# Fitting a nanobody to the strands of ribosomal protein uS17

An exposed stretch of β-structure poses a mixed chemical problem. Its backbone offers hydrogen bonds with strict geometry, while its side chains put hydrophobic groups next to charged ones, and a binder must cover the former without leaving the latter buried and unpaired. Here that surface belongs to the bacterial small ribosomal subunit protein uS17, and the binder is a nanobody (VHH).

Target sequence: MTEANTETGSSATEAATAGRGRRQVKVGTVISDKMDKTVVVSVEKPVMHRLYHRMMKRSSKFVAHDENNECREGDVVSLVSSRPLSKRKRWRVQEVLQRAEG

Starting nanobody: EVQLVESGGGVVQPGGSLRLSCAASGFTADYSVDYWYRQAAGIERELIARITSKGTTDYVDSVKGRFTISRDNSENTMYLQMNSLRAEDTGLYYCAKRLYYRDTNSAESIWGQGTLVTVSS

Predicted complex (target, then binder):
């Protein structure tokens, strides 16, 4: 009996573990969806400004795979790491969290 | 601490309908996605439906057209309307919520305890 797996792997084990704590994902806004199966996502994070010792927001751009071309500019999405799909594409869109107008 | 409580499970005949509820309390995330999973004996837990905070829904093929996920944000409760139930729908149904925190680029998954659905004649 193989309760621990979905059709494709060990999803049940990970799901049980994932309910216990926070995991790293990137949450950001799609700023470009003009490429086939590829989006550019702007992710903000707070950083300490070295000179002024104040918290600042810094944006980083991440190139992510969008297999179904679902994302549009302005959508809020989550990204997860993936095996490299190309030299720069190490992320894929996990979920669309909010459609534009949010 | 976020808590999820499922209800509405029970015994139903094939072709019947059942509505599951999942009440949530105590969360402050920037975004959330809500899910229903099920686990039948001898099968690993599978995702069957999800709904985002803005109401976007997705379903696995085996339940499309029969199950409908919805949410009442004023009551902080989500639902799964299950119609045309079949024996293979028998299992333990879990609600889950994934909370996303933009300031820390993190997510957290919270699970309910499960509610049993039995489809038998």
């Amino acid at each position: 009996m193989t309760e621990a797996n979905t059709e494709t792997g060990s999803s049940a084990t990970e799901a049980a573990t994932a309910g216990r704590g926070r995991r790293q994902v990137k949450v950001g806004t799609v700023i470009s969806d003009k490429m086939d199966k590829t989006v550019v996502v702007s992710v903000e994070k707070p950083v300490m400004h070295r000179l002024y010792h104040r918290m600042m927001k810094r944006s980083s751009k991440f190139v992510a795979h969008d297999e179904n071309n679902e994302c549009r500019e302005g959508d809020v999405v989550s990204l997860v790491s993936s095996r490299p799909l190309s030299k720069r594409k190490r992320w894929r869109v996990q979920e669309v969290l909010q459609r534009a107008e949010g | 601490e976020v808590q999820l409580v499922e209800s509405g499970g029970g015994v139903v005949q094939p072709g019947g309908s059942l509505r599951l509820s999942c009440a949530a309390s105590g969360f402050t995330a920037d975004y959330s996605v809500d899910y229903w999973y099920r686990q039948a004996a001898g099968i690993e837990r599978e995702l069957i439906a999800r709904i985002t905070s803005k109401g976007t829904t997705d379903y696995v093929d085996s339940v499309k057209g029969r199950f409908t996920i919805s949410r009442d944000n004023s009551e902080n409760t989500m639902y799964l309307q299950m119609n045309s139930l079949r024996a293979e729908d028998t299992g333990l149904y879990y609600c889950a919520k994934r909370l996303y925190y933009r300031d820390t680029n993190s997510a957290e998954s919270i699970w309910g305890q499960g509610t049993l659905v039995t489809v038998s004649s």

All structures and binding outcomes here are computed predictions, not assay results. Residues are numbered sequentially along each chain, without an antibody numbering scheme. Each trial makes one substitution in the current lead, the best design so far.

## CDR3 and CDR1 against the strands

In trial 1, the interaction made by the Ala107→Leu variant is predicted to lose strength against the starting design. Ala107, in CDR3, pairs its backbone with that of target Arg23 and packs against target Val25. The leucine variant has no reliable modelled placement, perhaps because a bulkier side chain holds the backbones apart. Alanine stays.

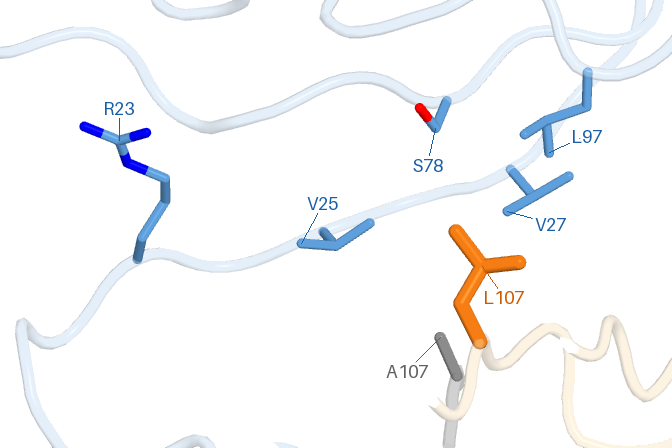
Ala107→Leu near target Arg23 and Val25, with the old side chain gray, the new one orange and target residues blue. In every panel, a dashed line is a polar contact in that particular model; the text counts only contacts that most of the models share.

With Val33→Ala applied in trial 2, binding to the target is expected to be reduced. This CDR1 valine rests against target Glu95. Alanine probably reaches less far toward that residue, although its contacts cannot be assigned with confidence. Valine is retained.

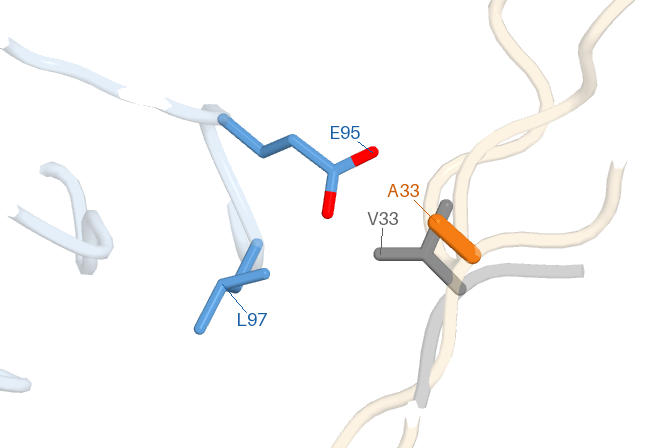
Val33→Ala beside target Glu95 and Leu97.

For the Arg98→Tyr variant of trial 3, we would expect binding to be stronger than the current lead's. The CDR3 arginine only grazes target Gln94 and Glu95. Tyrosine hydrogen-bonds to target Ser78 and Gln94 and packs against these residues, Glu95 and Leu97, so a ring with a polar tip seems to suit this mixed patch.

The nanobody also shifts. Its Val33 gains packing with target Leu97 and its Tyr35 with target Glu95, while its Tyr31 and Tyr100 give up some contacts and its Arg50 approaches the like charge of target Arg99. This variant becomes the current lead.

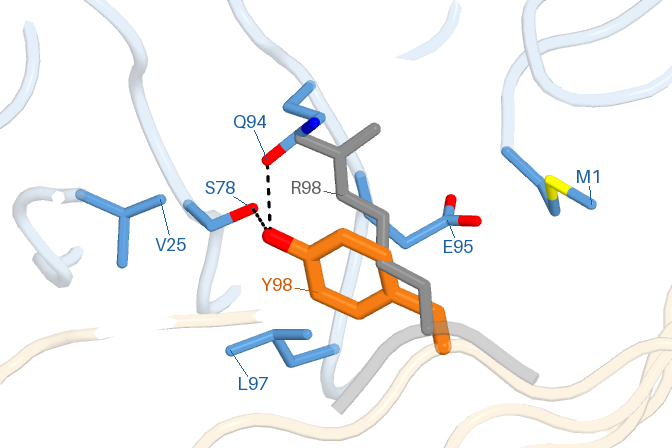
Arg98→Tyr among target Ser78, Gln94, Glu95 and Leu97.

Tyr98→Trp, in trial 4, is predicted to disfavor complex formation. Tryptophan is still aromatic, but it is wider and lacks the hydroxyl that tyrosine offers target Ser78 and Gln94. Either difference could matter, and the modelled complex is too uncertain to separate them. Tyrosine stays.

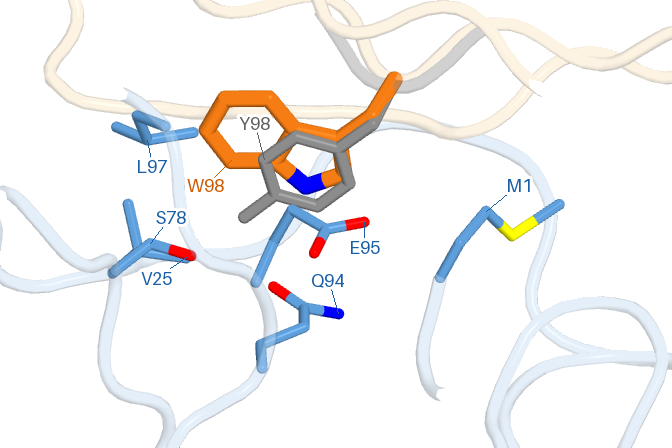
Tyr98→Trp, overlaid on the earlier design's pose, near target Ser78, Gln94 and Leu97.

## CDR2 and the backbone pairing of CDR3

Were the binder to take on Arg50→Ser, as in trial 5, the predicted result would be a large loss of binding. Arg50, in CDR2, forms salt bridges with target Glu70 and Glu95 and a hydrogen bond to the backbone of target Val96. No dependable structure emerges for serine, which is presumably too short and lacks the charge to do this work. Arginine is kept.

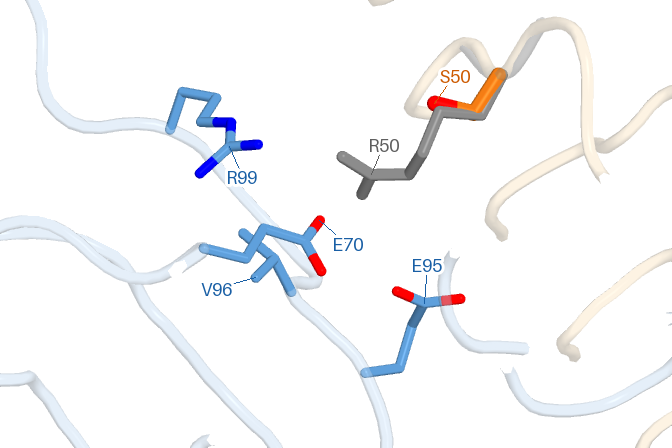
Arg50→Ser, overlaid on the earlier pose, with target Glu70, Glu95, Val96 and Arg99.

Trial 6 repeats Ala107→Leu, now alongside binder Tyr98, and with it in place, predicted binding falls sharply. Alanine still lies against target Val25 and pairs with the backbone of target Arg23, and the leucine variant again cannot be placed reliably. A loss in both backgrounds suggests that space here is tight, and alanine remains.

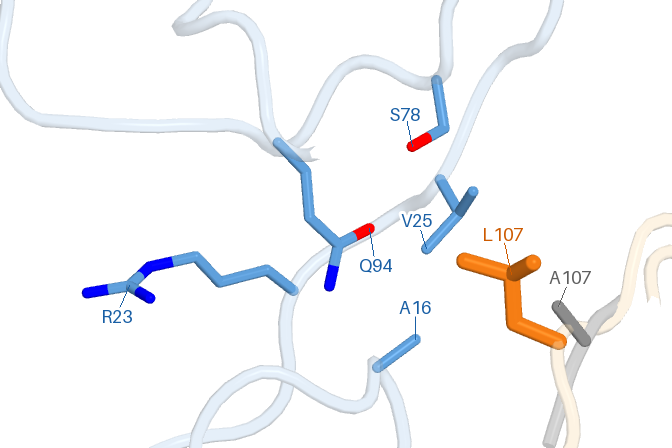
Ala107→Leu near target Arg23, Val25, Ser78 and Gln94.

In trial 7, the modelled interaction made by the Asn105→Val variant loses strength against the current lead. This CDR3 asparagine hydrogen-bonds to target Val25, backbone to backbone. Valine has the same backbone groups and its position is unresolved, so the contacts do not explain the loss. Asparagine is retained.

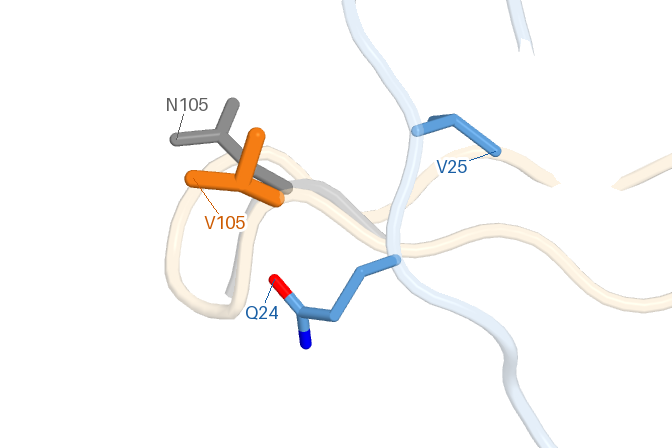
Asn105→Val beside target Gln24 and Val25.

With Arg50→Glu applied in trial 8, binding is expected to be greatly reduced. The substitution puts a negative charge where arginine bridges target Glu70 and Glu95, and no convincing complex results. Neither serine nor glutamate benefits overall from removing a positive charge near target Arg99, which suggests that the acidic pair dominates this position. Arg50 stays in the binder.

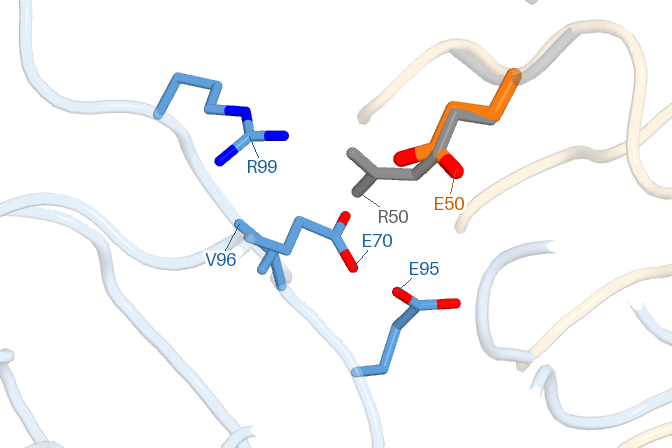
Arg50→Glu, overlaid on the earlier pose, with target Glu70, Glu95 and Arg99.

## The aromatic contacts and the CDR3 loop

For the Tyr31→Phe variant of trial 9, we would expect binding on par with the current lead's. Tyr31, in CDR1, lies against target Val76, Leu97 and Gln98 and hydrogen-bonds to the last of these. Phenylalanine keeps only the packing with Gln98, so the hydroxyl appears dispensable. With no clear gain, the current lead keeps tyrosine.

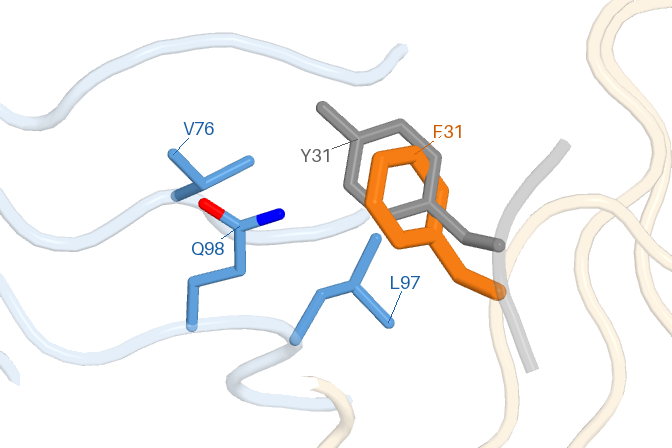
Tyr31→Phe beside target Val76, Leu97 and Gln98.

Thr104→Gly, in trial 10, is predicted to disfavor complex formation strongly. This CDR3 threonine uses its backbone to hydrogen-bond with target Gln24. Glycine could do the same in principle, yet the variant finds no well-defined binding position. Added flexibility may make the loop more costly to order. Threonine stays.

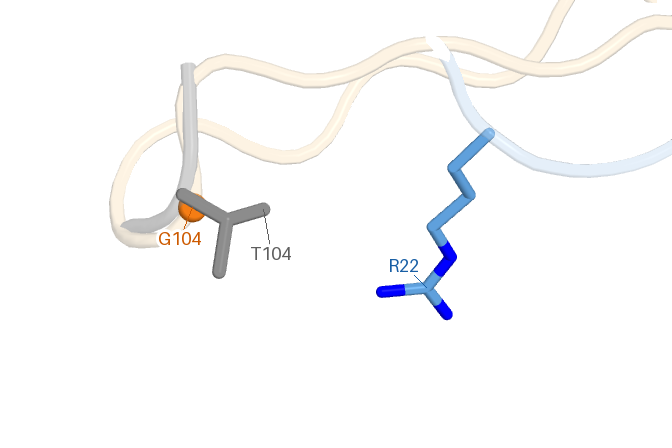
Thr104→Gly, overlaid on the earlier pose, near target Arg22.

Were the binder to take on Tyr98→Phe, as in trial 11, the computed result would be a loss of binding. The ring still packs against target Ser78, Gln94, Glu95 and Leu97, but the hydrogen bonds to Ser78 and Gln94 disappear. The nanobody shifts, and new packing between its Tyr31 and target Val27 does not compensate. This hydroxyl evidently contributes, and tyrosine is kept.

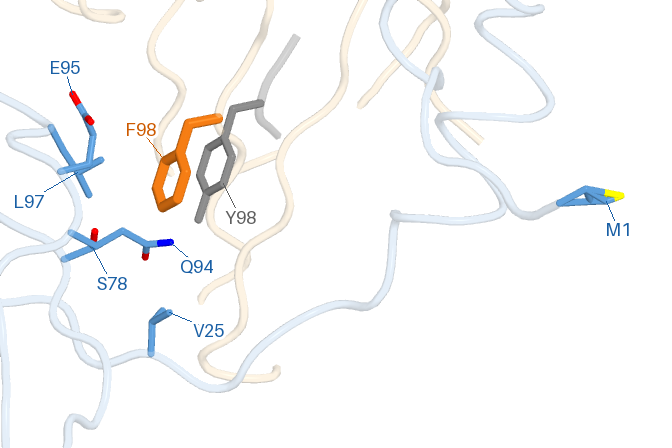
Tyr98→Phe among target Ser78, Gln94, Glu95 and Leu97.

With Ser106→Gly in place in trial 12, predicted binding falls steeply. The CDR3 serine rests on target Arg22, whereas the glycine variant's contacts are uncertain. Removing the side chain probably sacrifices that packing and may loosen the segment between binder Asn105 and Ala107, both of which pair with the target backbone. The current lead is unchanged.

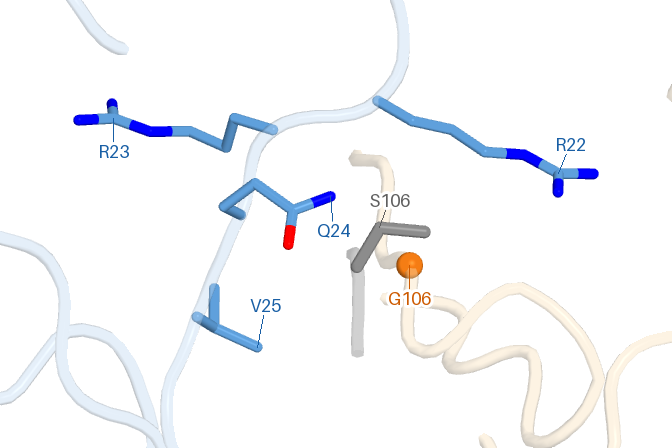
Ser106→Gly, overlaid on the earlier pose, along target Arg22 to Val25.

In trial 13, the interaction made by the Tyr35→Phe variant is predicted to lose much of its strength against the current lead. Tyr35, in CDR1, both packs against and hydrogen-bonds to target Glu95. The variant yields no trustworthy structure, but because only the hydroxyl is removed, the lost hydrogen bond is the likely cause. Tyrosine remains.

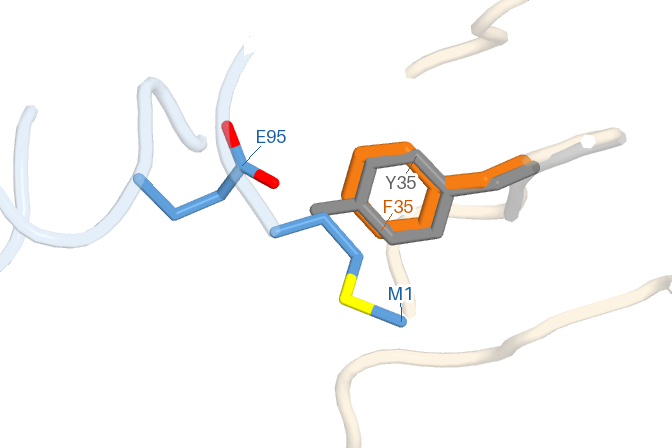
Tyr35→Phe, overlaid on the earlier pose, near target Glu95.

With Ser106→Ile applied in trial 14, binding is expected to be enhanced. Isoleucine keeps serine's contact with target Arg22 and also reaches target Gln24. Both have polar tips on hydrocarbon stems, which plausibly give a hydrophobic side chain a surface to lie on.

As the nanobody repositions, its Ser109 gains a backbone hydrogen bond with the backbone of target Gly21, while its Tyr101 leaves target Arg22. Ile106 joins Tyr98 in the current lead.

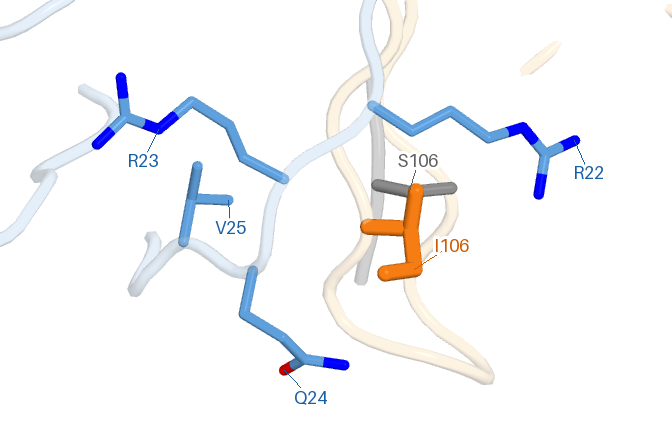
Ser106→Ile along target Arg22, Arg23, Gln24 and Val25.

For the Tyr98→His variant of trial 15, we would expect binding to be far weaker than the current lead's. Histidine can form hydrogen bonds, but its smaller, more polar ring may be unable to reach target Ser78 and Gln94 while covering Leu97 as tyrosine does. Its placement is too doubtful to confirm this. Tyrosine stays.

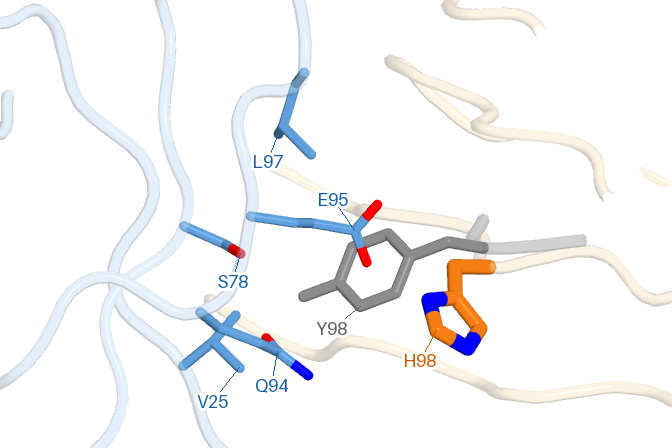
Tyr98→His near target Ser78, Gln94, Glu95 and Leu97.

## Along the target's C-terminal strand

Thr52→Arg, in trial 16, is predicted to favor complex formation. The CDR2 threonine scarcely reaches target Val96 and Leu97. Arginine forms salt bridges with target Glu70 and Glu95, hydrogen-bonds to the backbone of target Val96, and packs against that valine and target Arg99. It now sits near the like charge of Arg99, while binder Arg50 no longer does. The added contacts apparently outweigh any repulsion, and Arg52 is carried forward.

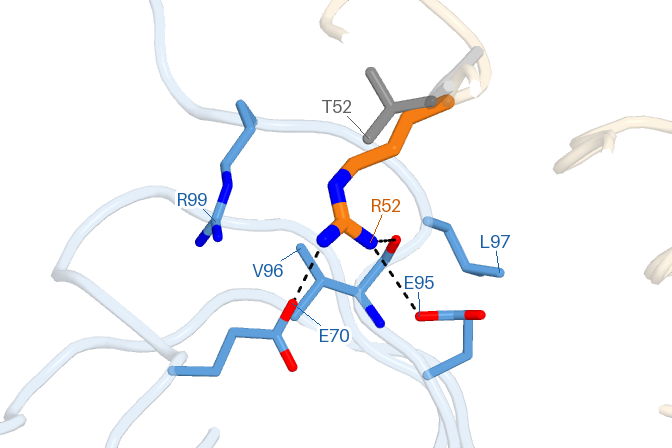
Thr52→Arg among target Glu70, Glu95, Val96 and Arg99.

Were the binder to take on Arg52→Phe, as in trial 17, the predicted result would be essentially no change in binding. Phenylalanine packs against target Val96, Leu97 and Arg99 but makes none of arginine's polar bonds. Target Glu95 also loses its salt bridge with binder Arg50 and its packing with binder Val33 and Tyr35.

That such different residues perform alike suggests that filling the space left by threonine matters, and that hydrophobic packing can stand in for charge pairing here. The current lead keeps arginine.

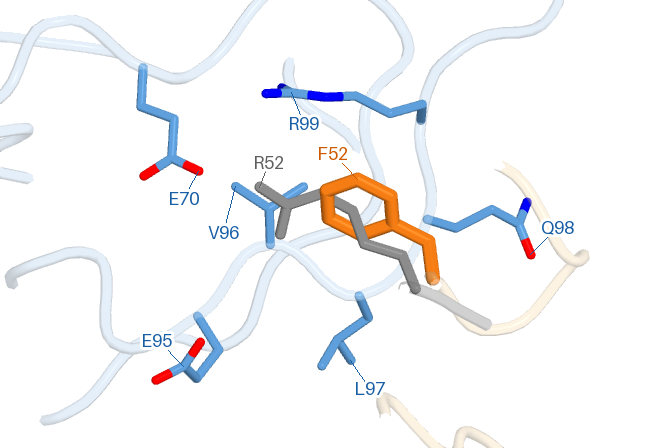
Arg52→Phe among target Glu95, Val96, Leu97 and Arg99.

With Tyr98→Arg in place in trial 18, predicted binding falls. Restoring the starting residue shifts the nanobody and leaves this position touching only target Gln94, without tyrosine's hydrogen bonds or broader packing. The preference for tyrosine thus persists with binder Ile106 and Arg52 present, and the reversal is not adopted.

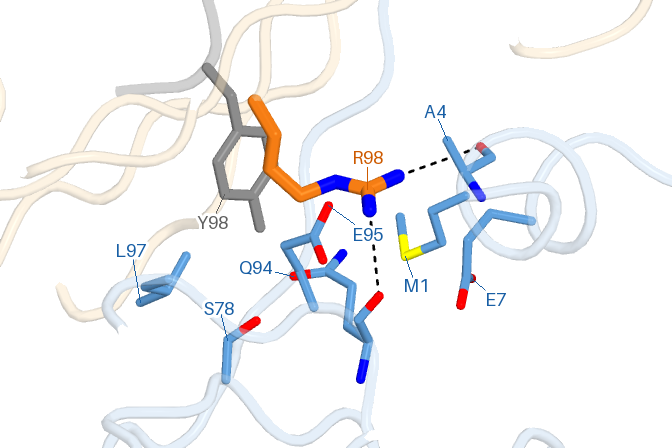
Tyr98→Arg near target Ser78, Gln94, Glu95 and Leu97.

In trial 19, the modelled interaction made by the Tyr31→Asn variant loses a great deal of strength against the current lead. Tyrosine covers target Val76, Leu97 and Gln98, while the asparagine variant cannot be positioned with confidence. Since phenylalanine is tolerated here in an earlier lead, the missing ring is the probable cause. Tyrosine is retained.

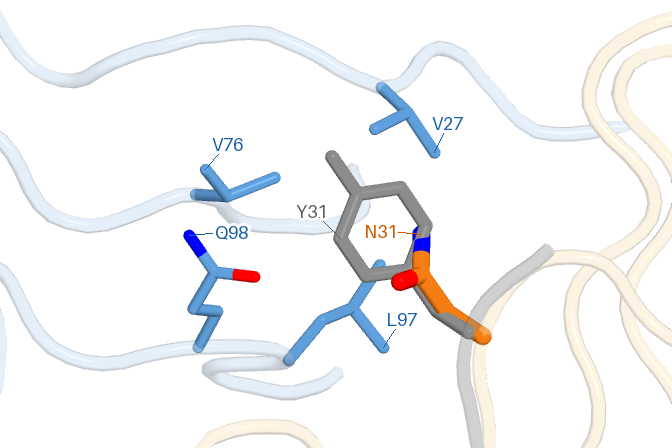
Tyr31→Asn, overlaid on the earlier pose, with target Val27, Val76, Leu97 and Gln98.

## The interface as a whole

The best design carries Thr52→Arg, Arg98→Tyr and Ser106→Ile. It is predicted to bind far better than the starting nanobody, although confidence in its modelled interface is only moderate.

Final nanobody: EVQLVESGGGVVQPGGSLRLSCAASGFTADYSVDYWYRQAAGIERELIARIRSKGTTDYVDSVKGRFTISRDNSENTMYLQMNSLRAEDTGLYYCAKYLYYRDTNIAESIWGQGTLVTVSS

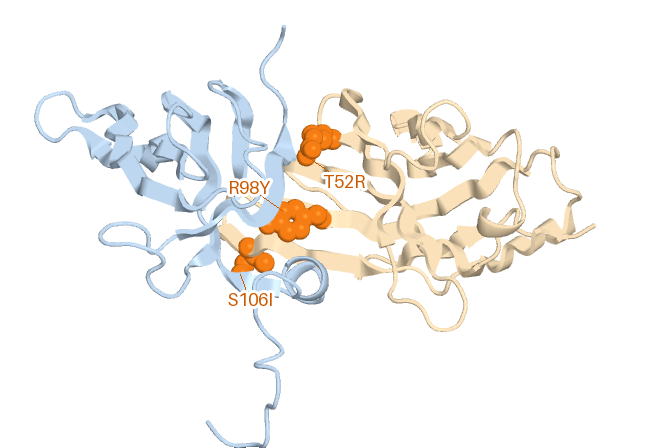
The final complex, with the target pale blue, the binder pale orange and the side chains that differ from the start as orange spheres.

Along the target strand from Gln94 to Gln98, the predictions favor large side chains with well-placed polar groups. Binder positions 35 and 98 prefer tyrosine, apparently for hydrogen bonds to target Glu95 and to target Ser78 and Gln94, respectively. Position 31 accepts either tyrosine or phenylalanine. Position 50 favors arginine facing target Glu70 and Glu95, position 52 does about equally well with arginine or phenylalanine, and position 33 prefers valine to alanine.

Along target Gly21 to Val25, the predictions favor a CDR3 that pairs backbone with backbone, carrying Thr104, Asn105, a hydrophobic Ile106 and a small Ala107. In the binder, they argue against glycine at 104 or 106, valine at 105, leucine at 107, removing or reversing the charge at 50, losing the ring at 31 or the hydroxyl at 35, and exchanging Tyr98 even for another aromatic residue.